Interviewer: The starting design is a 118-residue nanobody against an Actinomycetes (S)-ureidoglycine aminohydrolase cupin domain-containing protein, possibly one domain of it.

Target: MTQHLGNAFHYDLDAEGYESLEDSRTTIHTAAHHIGMVGGVNVGVWEAEPGLIGGLTADEIFVVLEGRAEVTFEDTKERIEIGPGDIVRLNAGQRNTWRTLERLRKVSVWSDSGAQQPSS

Starting nanobody: QVQLVESGGGLVQPGGSLRLSCAASGFTISSYIMTWVRQAPGKGPEWIAVIYTSGSTYRTDSTKGRFTISRDNAKNTLYLQMTSLKPEDTALYYCAKIADWQGGISYRGPGTQVTVSS

Predicted structure:
Amino acid sequence: MTQHLGNAFHYDLDAEGYESLEDSRTTIHTAAHHIGMVGGVNVGVWEAEPGLIGGLTADEIFVVLEGRAEVTFEDTKERIEIGPGDIVRLNAGQRNTWRTLERLRKVSVWSDSGAQQPSS
Amino acid sequence: QVQLVESGGGLVQPGGSLRLSCAASGFTISSYIMTWVRQAPGKGPEWIAVIYTSGSTYRTDSTKGRFTISRDNAKNTLYLQMTSLKPEDTALYYCAKIADWQGGISYRGPGTQVTVSS
Repeated sequence: MTQHLGNAFHYDLDAEGYESLEDSRTTIHTAAHHIGMVGGVNVGVWEAEPGLIGGLTADEIFVVLEGRAEVTFEDTKERIEIGPGDIVRLNAGQRNTWRTLERLRKVSVWSDSGAQQPSS
Repeated sequence: QVQLVESGGGLVQPGGSLRLSCAASGFTISSYIMTWVRQAPGKGPEWIAVIYTSGSTYRTDSTKGRFTISRDNAKNTLYLQMTSLKPEDTALYYCAKIADWQGGISYRGPGTQVTVSS
């Protein structure tokens, strides 16, 4: 029981919502669940319905389970398309824009440290 | 009910300083990642600064270190200290609560206008 934590494809997630980047009055439906920690690293499941969202991230690696999205990294202007099986790294303080094309579900591992590059 | 109310904006001359405040109610600001965002007419939103739950901060290079985010947990209030203001800093400034580790905005305030003009 305590060792089998669930199935990431079918995990019941806590509903949430993000402001759409296209129209802040529109909510893009999202959901997330924090599964637990291993060695101080967090593990969770996250999903989003189609739409355009953005934000800053933690130091994170994730794997896509379902869906499709385009992710644009604001610091490099690199754009990638992601789908099931893709593994992506995000860096704390890095800004990105997500355009979810098909409902996307992913498993994330991340650090709670809000790594801030001293750059000023 | 979550509520964010910004204040401290106004008209200021180039080179001036302002401190923006964001009073939060309905949640504890230290439990969430909080951010300041600005939006100038005809431009997309620009994320200026963020404060993480740990108290660590990040600020965008575009302001060249002139803006500093901070918070007062006892007053449940977020701040943006702005110095050496320039006309290009003219924008609507708003604070926002971040939903989860993916960094999206779950709630934002109505904003406070900052106008830098000689």

How does it sit?

Designer: All structures and binding effects here are model predictions, not experimental findings. Numbering is sequential along each chain, not an antibody scheme.

CDR3 makes most of the contact. Its W101 lies against the target's strands, while A99, D100 and Q102 gather around target Y18. Binder I105 pairs backbones with target E19, which framework R108 also touches. Framework W47 rests on target L56 and R95, and CDR2 reaches target L56 and G93. This design is the incumbent until a trial beats it.

Interviewer: The first trial is Y52Q/A99H/D100M. Is it predicted to bind better or worse?

Designer: Binder Y52 hydrogen-bonds to the backbone of target G93, A99 touches target E16 and Y18, and D100 hydrogen-bonds to target Y18 and W46. Predicted binding is far worse. No reliable pose emerges, and the blame cannot be divided among the mutations.

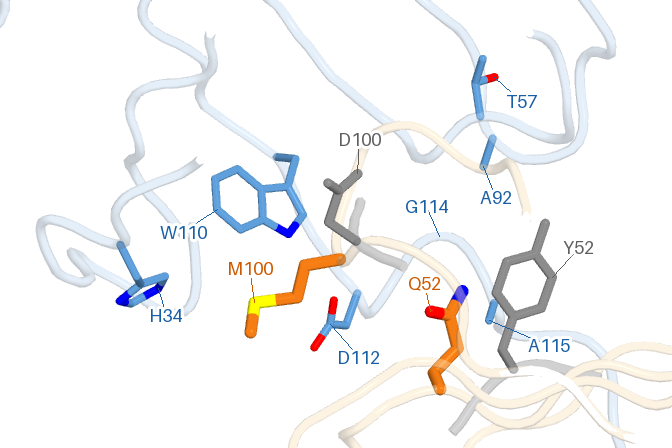
Y52Q and D100M near target T57, A92 and W110, with old side chains gray, new ones orange and target residues blue. Throughout, dashed lines are the polar contacts of just the one model drawn; the text counts only contacts that most of the models share.

Interviewer: Can you tell whether modelled binding gets worse or better with D100L alone?

Designer: The aspartate lies against target Y18, bonding to it and to W46. Far worse, most likely. The pose is uncertain, but leucine's side chain cannot hydrogen-bond, so I infer that polar contacts matter here.

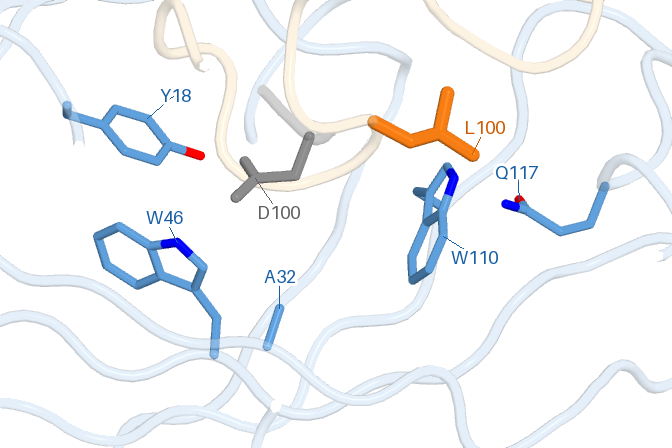
D100L beside target Y18, A32 and W46.

Interviewer: Is W101F expected to make the binder stick better?

Designer: The tryptophan covers target A32, G44, V45, W46, S108 and W110, and hydrogen-bonds to S108. No, predicted binding is worse. There is no dependable pose, though a smaller ring without the indole NH could plausibly cost both packing and a hydrogen bond.

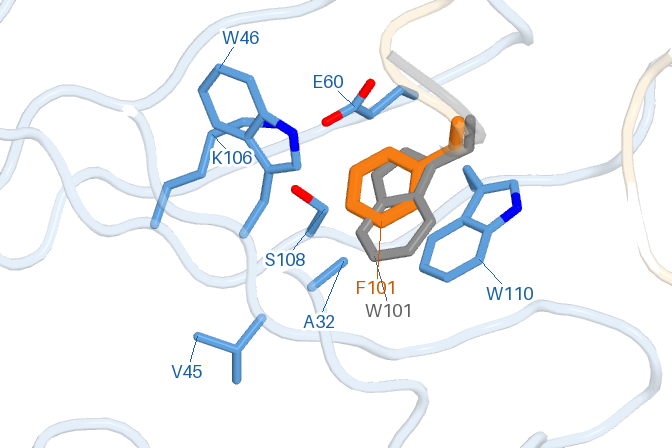
W101F among target A32, W46, S108 and W110.

Interviewer: Suppose I order T57N. Is it better or worse than the incumbent?

Designer: Binder T57, in CDR2, has no consistent contact with the target. Neither; predicted binding is about the same. Asparagine finds no steady partner either, which probably explains the tolerance. Binder Y52 picks up target D112 and Q102 picks up target W98, but the starting design stays.

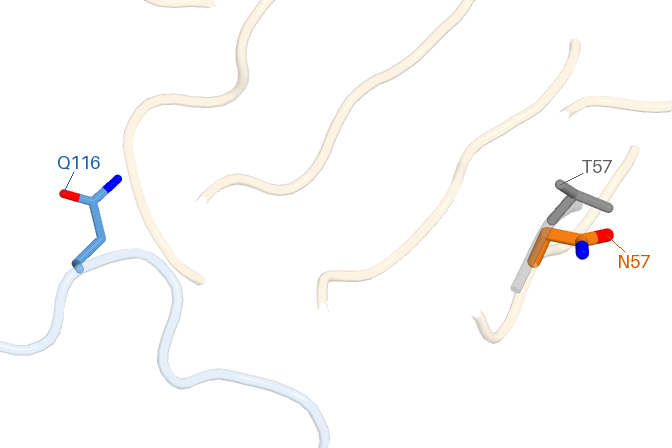
T57N near target Q116.

Interviewer: Which way does predicted binding go with Y107K?

Designer: This CDR3 tyrosine only grazes target E19. Better, most likely, so Y107K joins the incumbent. The lysine makes no lasting contact, so contacts don't explain the gain. A positive charge might suit the acidic surface around target E16 and E19 from a distance, but that is conjecture.

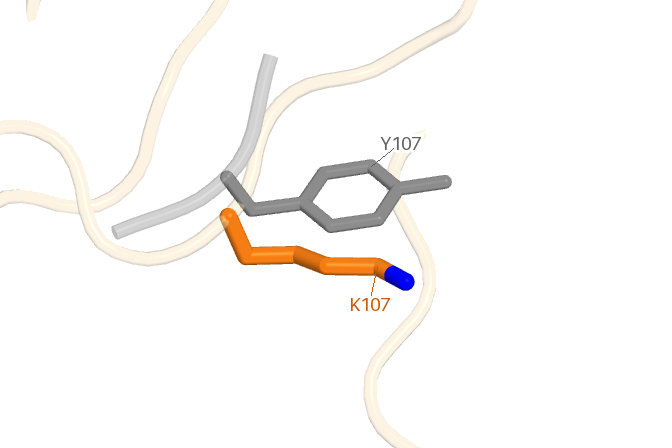
Y107K, with no target residue close enough to draw.

Interviewer: Does adding Y58N/Q102Y/G103L strengthen computed binding?

Designer: Binder Y58 rests on target L56 and G93. Q102 lies against target Y18, W46 and K106, hydrogen-bonding to the lysine, and G103 skims target Y18 and G54 through L56. No, predicted binding falls sharply, with no trustworthy pose. Added bulk may crowd CDR3, but no mutation is isolated.

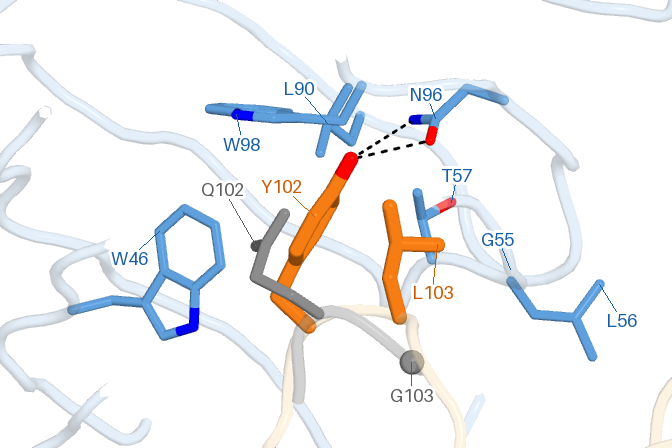
Q102Y and G103L near target W46, L56 and W98.

Interviewer: Is G104R better or worse than the incumbent?

Designer: Binder G104 lightly brushes target Y18 and G54. Far worse; predicted binding drops steeply, and the binder cannot be placed reliably. With its present neighbours, the loop may need glycine's flexibility or lack room for arginine.

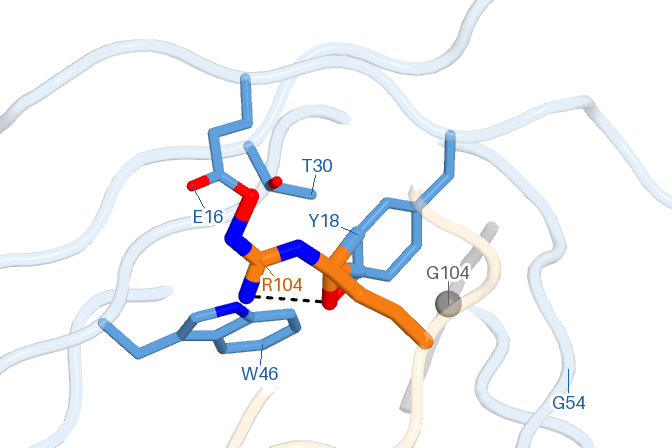
G104R near target Y18, W46 and G54.

Interviewer: Can you tell how Y58H/Q102R/G104A affects predicted binding?

Designer: Binder Y58 contacts target L56 and G93, Q102 meets target Y18, W46 and K106, and G104 grazes target Y18 and G54. Far worse, most likely. Arginine near target K106 could be repelled, but with combined mutations and an unresolved pose, that is a guess.

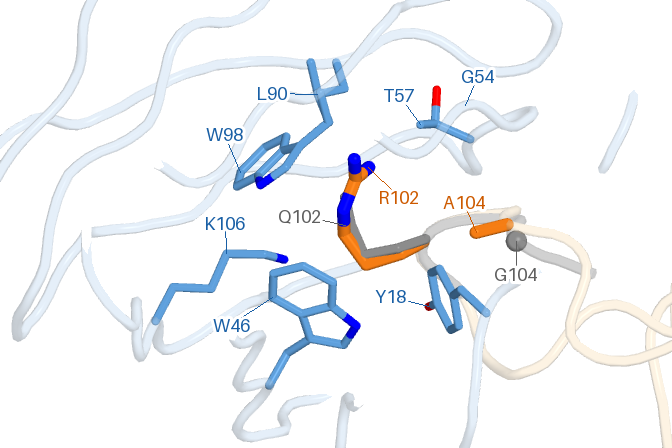
Q102R and G104A near target Y18, W46 and K106.

Interviewer: Does W101F help now that the incumbent carries K107?

Designer: The tryptophan still spans target A32, G44 through W46, S108 and W110, bonding to S108. No, it makes predicted binding worse. Phenylalanine touches the same residues but loses the hydrogen bond. Elsewhere, binder Y52 gains target S113 and Y58 loses target L56. The indole's breadth, its NH, or both probably matter.

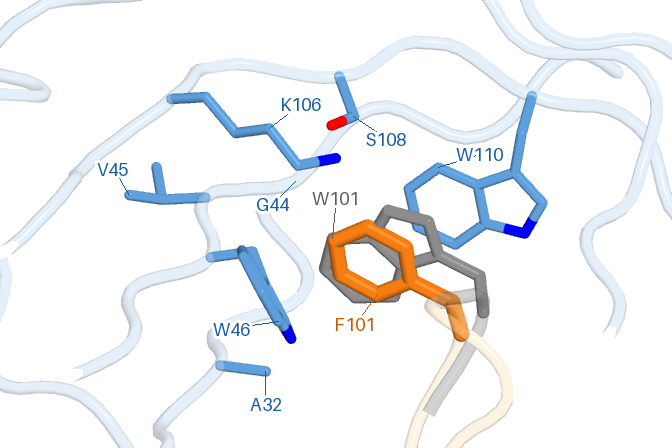
W101F among target G44, V45, W46 and S108.

Interviewer: If I order Y52H/D100P/I105L, is binding expected to be better or worse?

Designer: In the incumbent, Y52 only skims target T57, A92 and G93. D100 bonds to target Y18 and W46 and touches A32, while I105 pairs backbones with target E19. Expect far worse. No pose is convincing. Proline removes the polar side chain and constrains the backbone, though the other mutations may contribute.

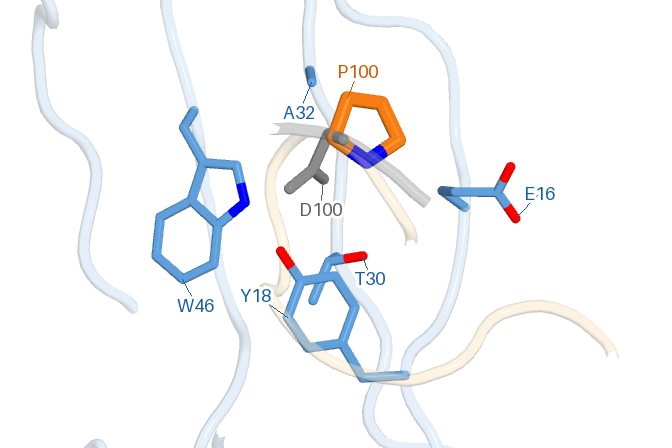
D100P laid onto the earlier design's pose, near target Y18, A32 and W46.

Interviewer: Does modelled binding get worse or better with R59T/W101Y/G104M?

Designer: Binder R59 has no steady partner, W101 covers the patch around target W46, S108 and W110, and G104 brushes target Y18 and G54. Far worse, most likely, and without a reliable pose. Losing the tryptophan is a reasonable suspect given W101F, but its share is unknown.

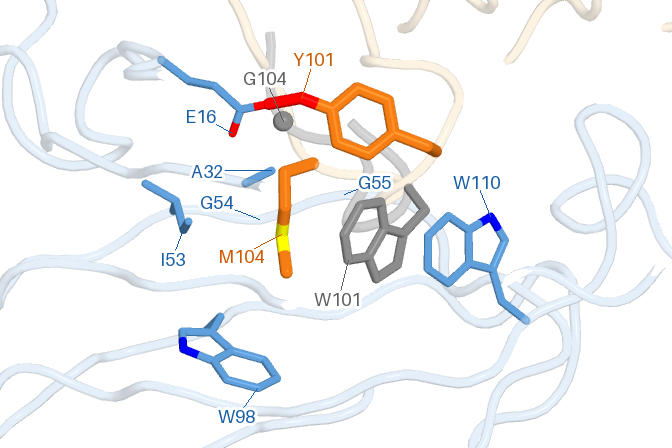
W101Y and G104M near target A32, G54 and W110.

Interviewer: Is the conservative D100N expected to make it stick better?

Designer: The aspartate hydrogen-bonds to target Y18 and W46 and sits against Y18 and A32. No, predicted binding weakens. Asparagine keeps target Y18 and adds a bond to E16, but loses W46 and A32. That suggests polarity is insufficient, and that engaging those two residues counts.

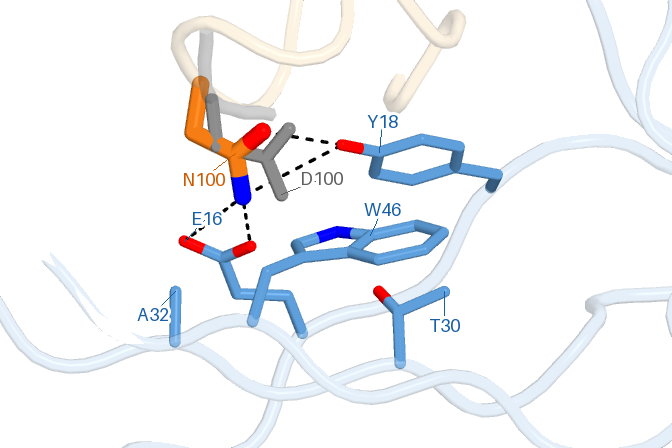
D100N beside target E16, Y18, A32 and W46.

Interviewer: Is A99F predicted to bind better or worse than the incumbent?

Designer: The alanine nestles against target E16 and Y18. Worse; modelled binding drops. Phenylalanine keeps target E16 but loses Y18, although framework P45 gains target L21. The ring may be too large to let this part of the loop settle.

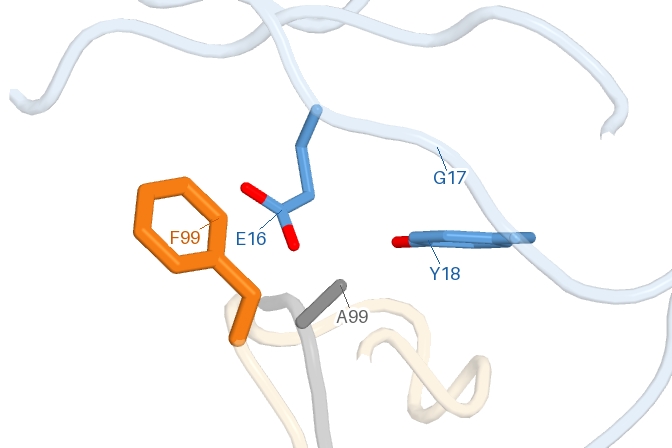
A99F beside target E16, G17 and Y18.

Interviewer: Can you tell which way Q102T moves predicted binding?

Designer: The glutamine touches target Y18, W46 and K106, with a hydrogen bond to K106. Most likely neither way. Threonine keeps those contacts and adds target W98, while the backbone of binder G103 bonds to target Y18. A shorter polar residue apparently does the same job, and the incumbent keeps Q102.

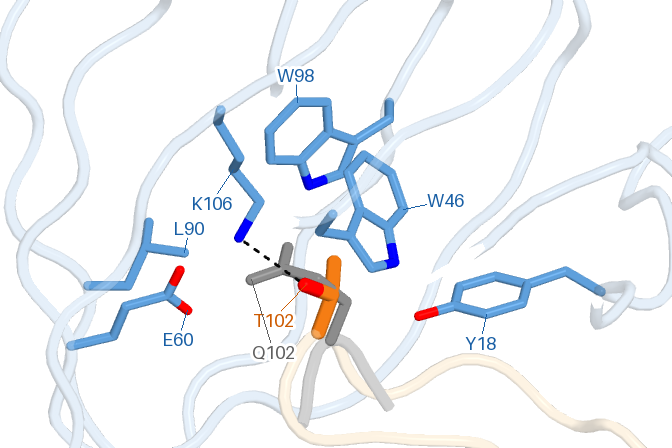
Q102T among target Y18, W46, W98 and K106.

Interviewer: Is Y52W/G104P/K107Y expected to improve binding?

Designer: Binder Y52 grazes target T57, A92 and G93, G104 grazes target Y18 and G54, and K107 has no stable contact. No, predicted binding is much worse, and the pose is undetermined. This undoes the favorable Y107K, and proline may distort CDR3, but the effects cannot be separated.

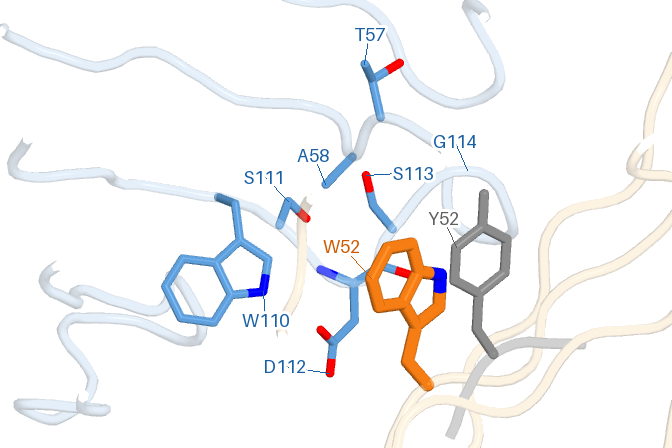
Y52W near target T57, A58 and S113.

Interviewer: I'm considering V50L. Better or worse?

Designer: This CDR2 valine sits against target L56. Neither; computed binding is about the same, so V50 stays. Leucine, though larger, only brushes L56, suggesting that this hydrophobic contact tolerates some looseness.

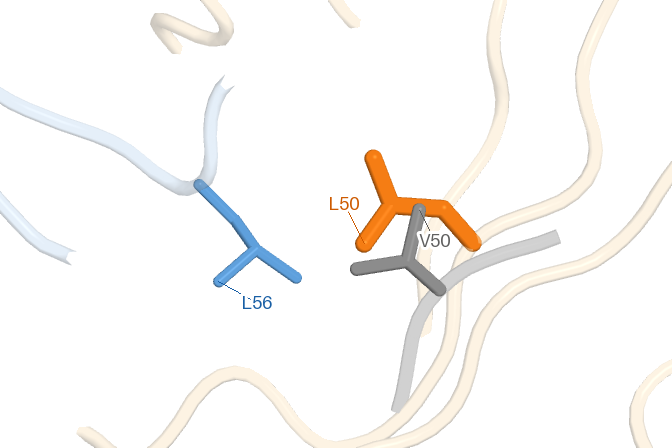
V50L beside target L56.

Interviewer: Does predicted binding get worse or better with S106R?

Designer: Binder S106 makes glancing contact with target E16 and G17. Worse, most likely. Arginine forms a salt bridge with target E16, so the contacts don't explain the loss. Desolvating and immobilizing a long charged side chain may cost more than the pairing returns.

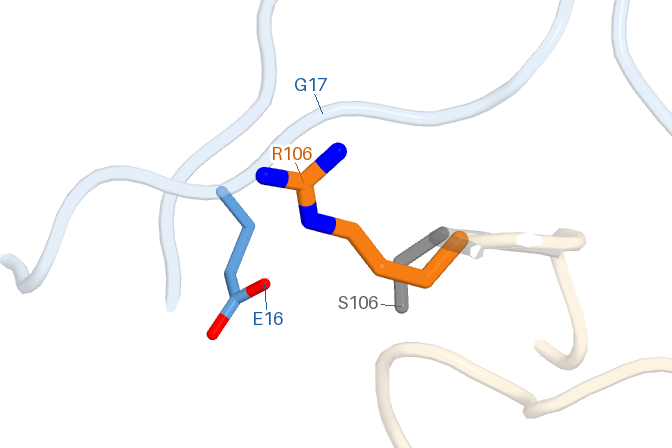
S106R beside target E16 and G17.

Interviewer: Is I98G/D100H/G104R expected to make the binder stick better?

Designer: Binder I98 has no regular target contact. D100 bonds to target Y18 and W46 and touches A32, and G104 skims target Y18 and G54. Yes, predicted binding improves greatly, and this becomes the incumbent.

H100 lies against target E16, Y18, A31, A32 and W46 and hydrogen-bonds to T30. R104 runs along target Y18 and I53 through G55 and bonds to N96. G98 has no steady contact. Binder P45 and W47 gain target L21, and Y52 bonds to the backbone of target T57. In exchange, Y58 loses target L56, and W101 loses target V45 and its bond to S108, so that bond seems dispensable.

Histidine offers both a flat ring and hydrogen bonding, which may suit this partly aromatic, partly polar patch. Since G104R alone fares far worse, I infer that G98, H100 or both let the loop accommodate arginine. No single mutation earns the credit.

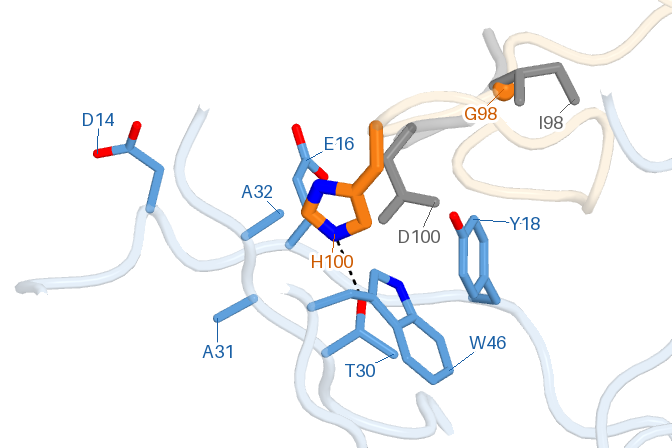
D100H and I98G near target E16, Y18, T30, A32 and W46.

Interviewer: Which design is best overall?

Designer: The one carrying I98G/D100H/G104R/Y107K. It is predicted to bind far better than the start, with a confidently modelled interface.

Final nanobody: QVQLVESGGGLVQPGGSLRLSCAASGFTISSYIMTWVRQAPGKGPEWIAVIYTSGSTYRTDSTKGRFTISRDNAKNTLYLQMTSLKPEDTALYYCAKGAHWQGRISKRGPGTQVTVSS

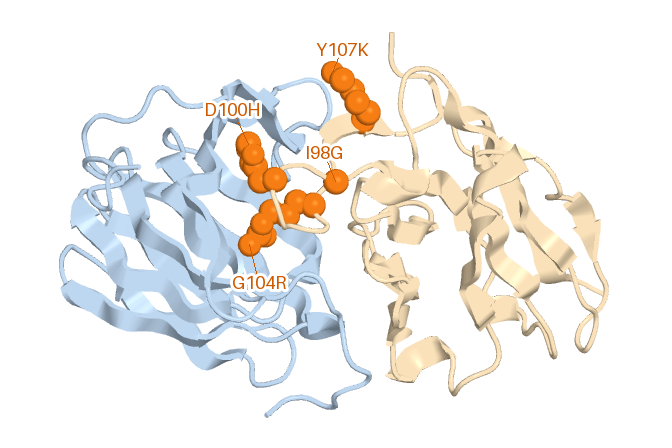
The whole final complex, with the target pale blue, the binder pale orange and side chains that differ from the start as orange spheres.

Interviewer: What does this target want from a binder?

Designer: The predictions favor a CDR3 fitted around target Y18 and W46. That means small alanine at binder 99, tryptophan at 101, now hydrogen-bonded to target E60, and a modest polar residue, glutamine or threonine, at 102. Position 100 does best when it hydrogen-bonds while engaging target A32 and W46, and histidine there is favored as a set with G98 and R104. Lysine beats tyrosine at 107.

Backbone pairing holds binder G103 to target L56 and I105 to target E19, which also forms a salt bridge with framework R108. Hydrophobic W47 and V50 cover target L56, while binder Y52 and Y58 meet target G93.

The predictions discourage phenylalanine at binder 99 or 101, leucine or asparagine at 100, arginine at 106 despite its salt bridge, and arginine at 104 without its accompanying mutations.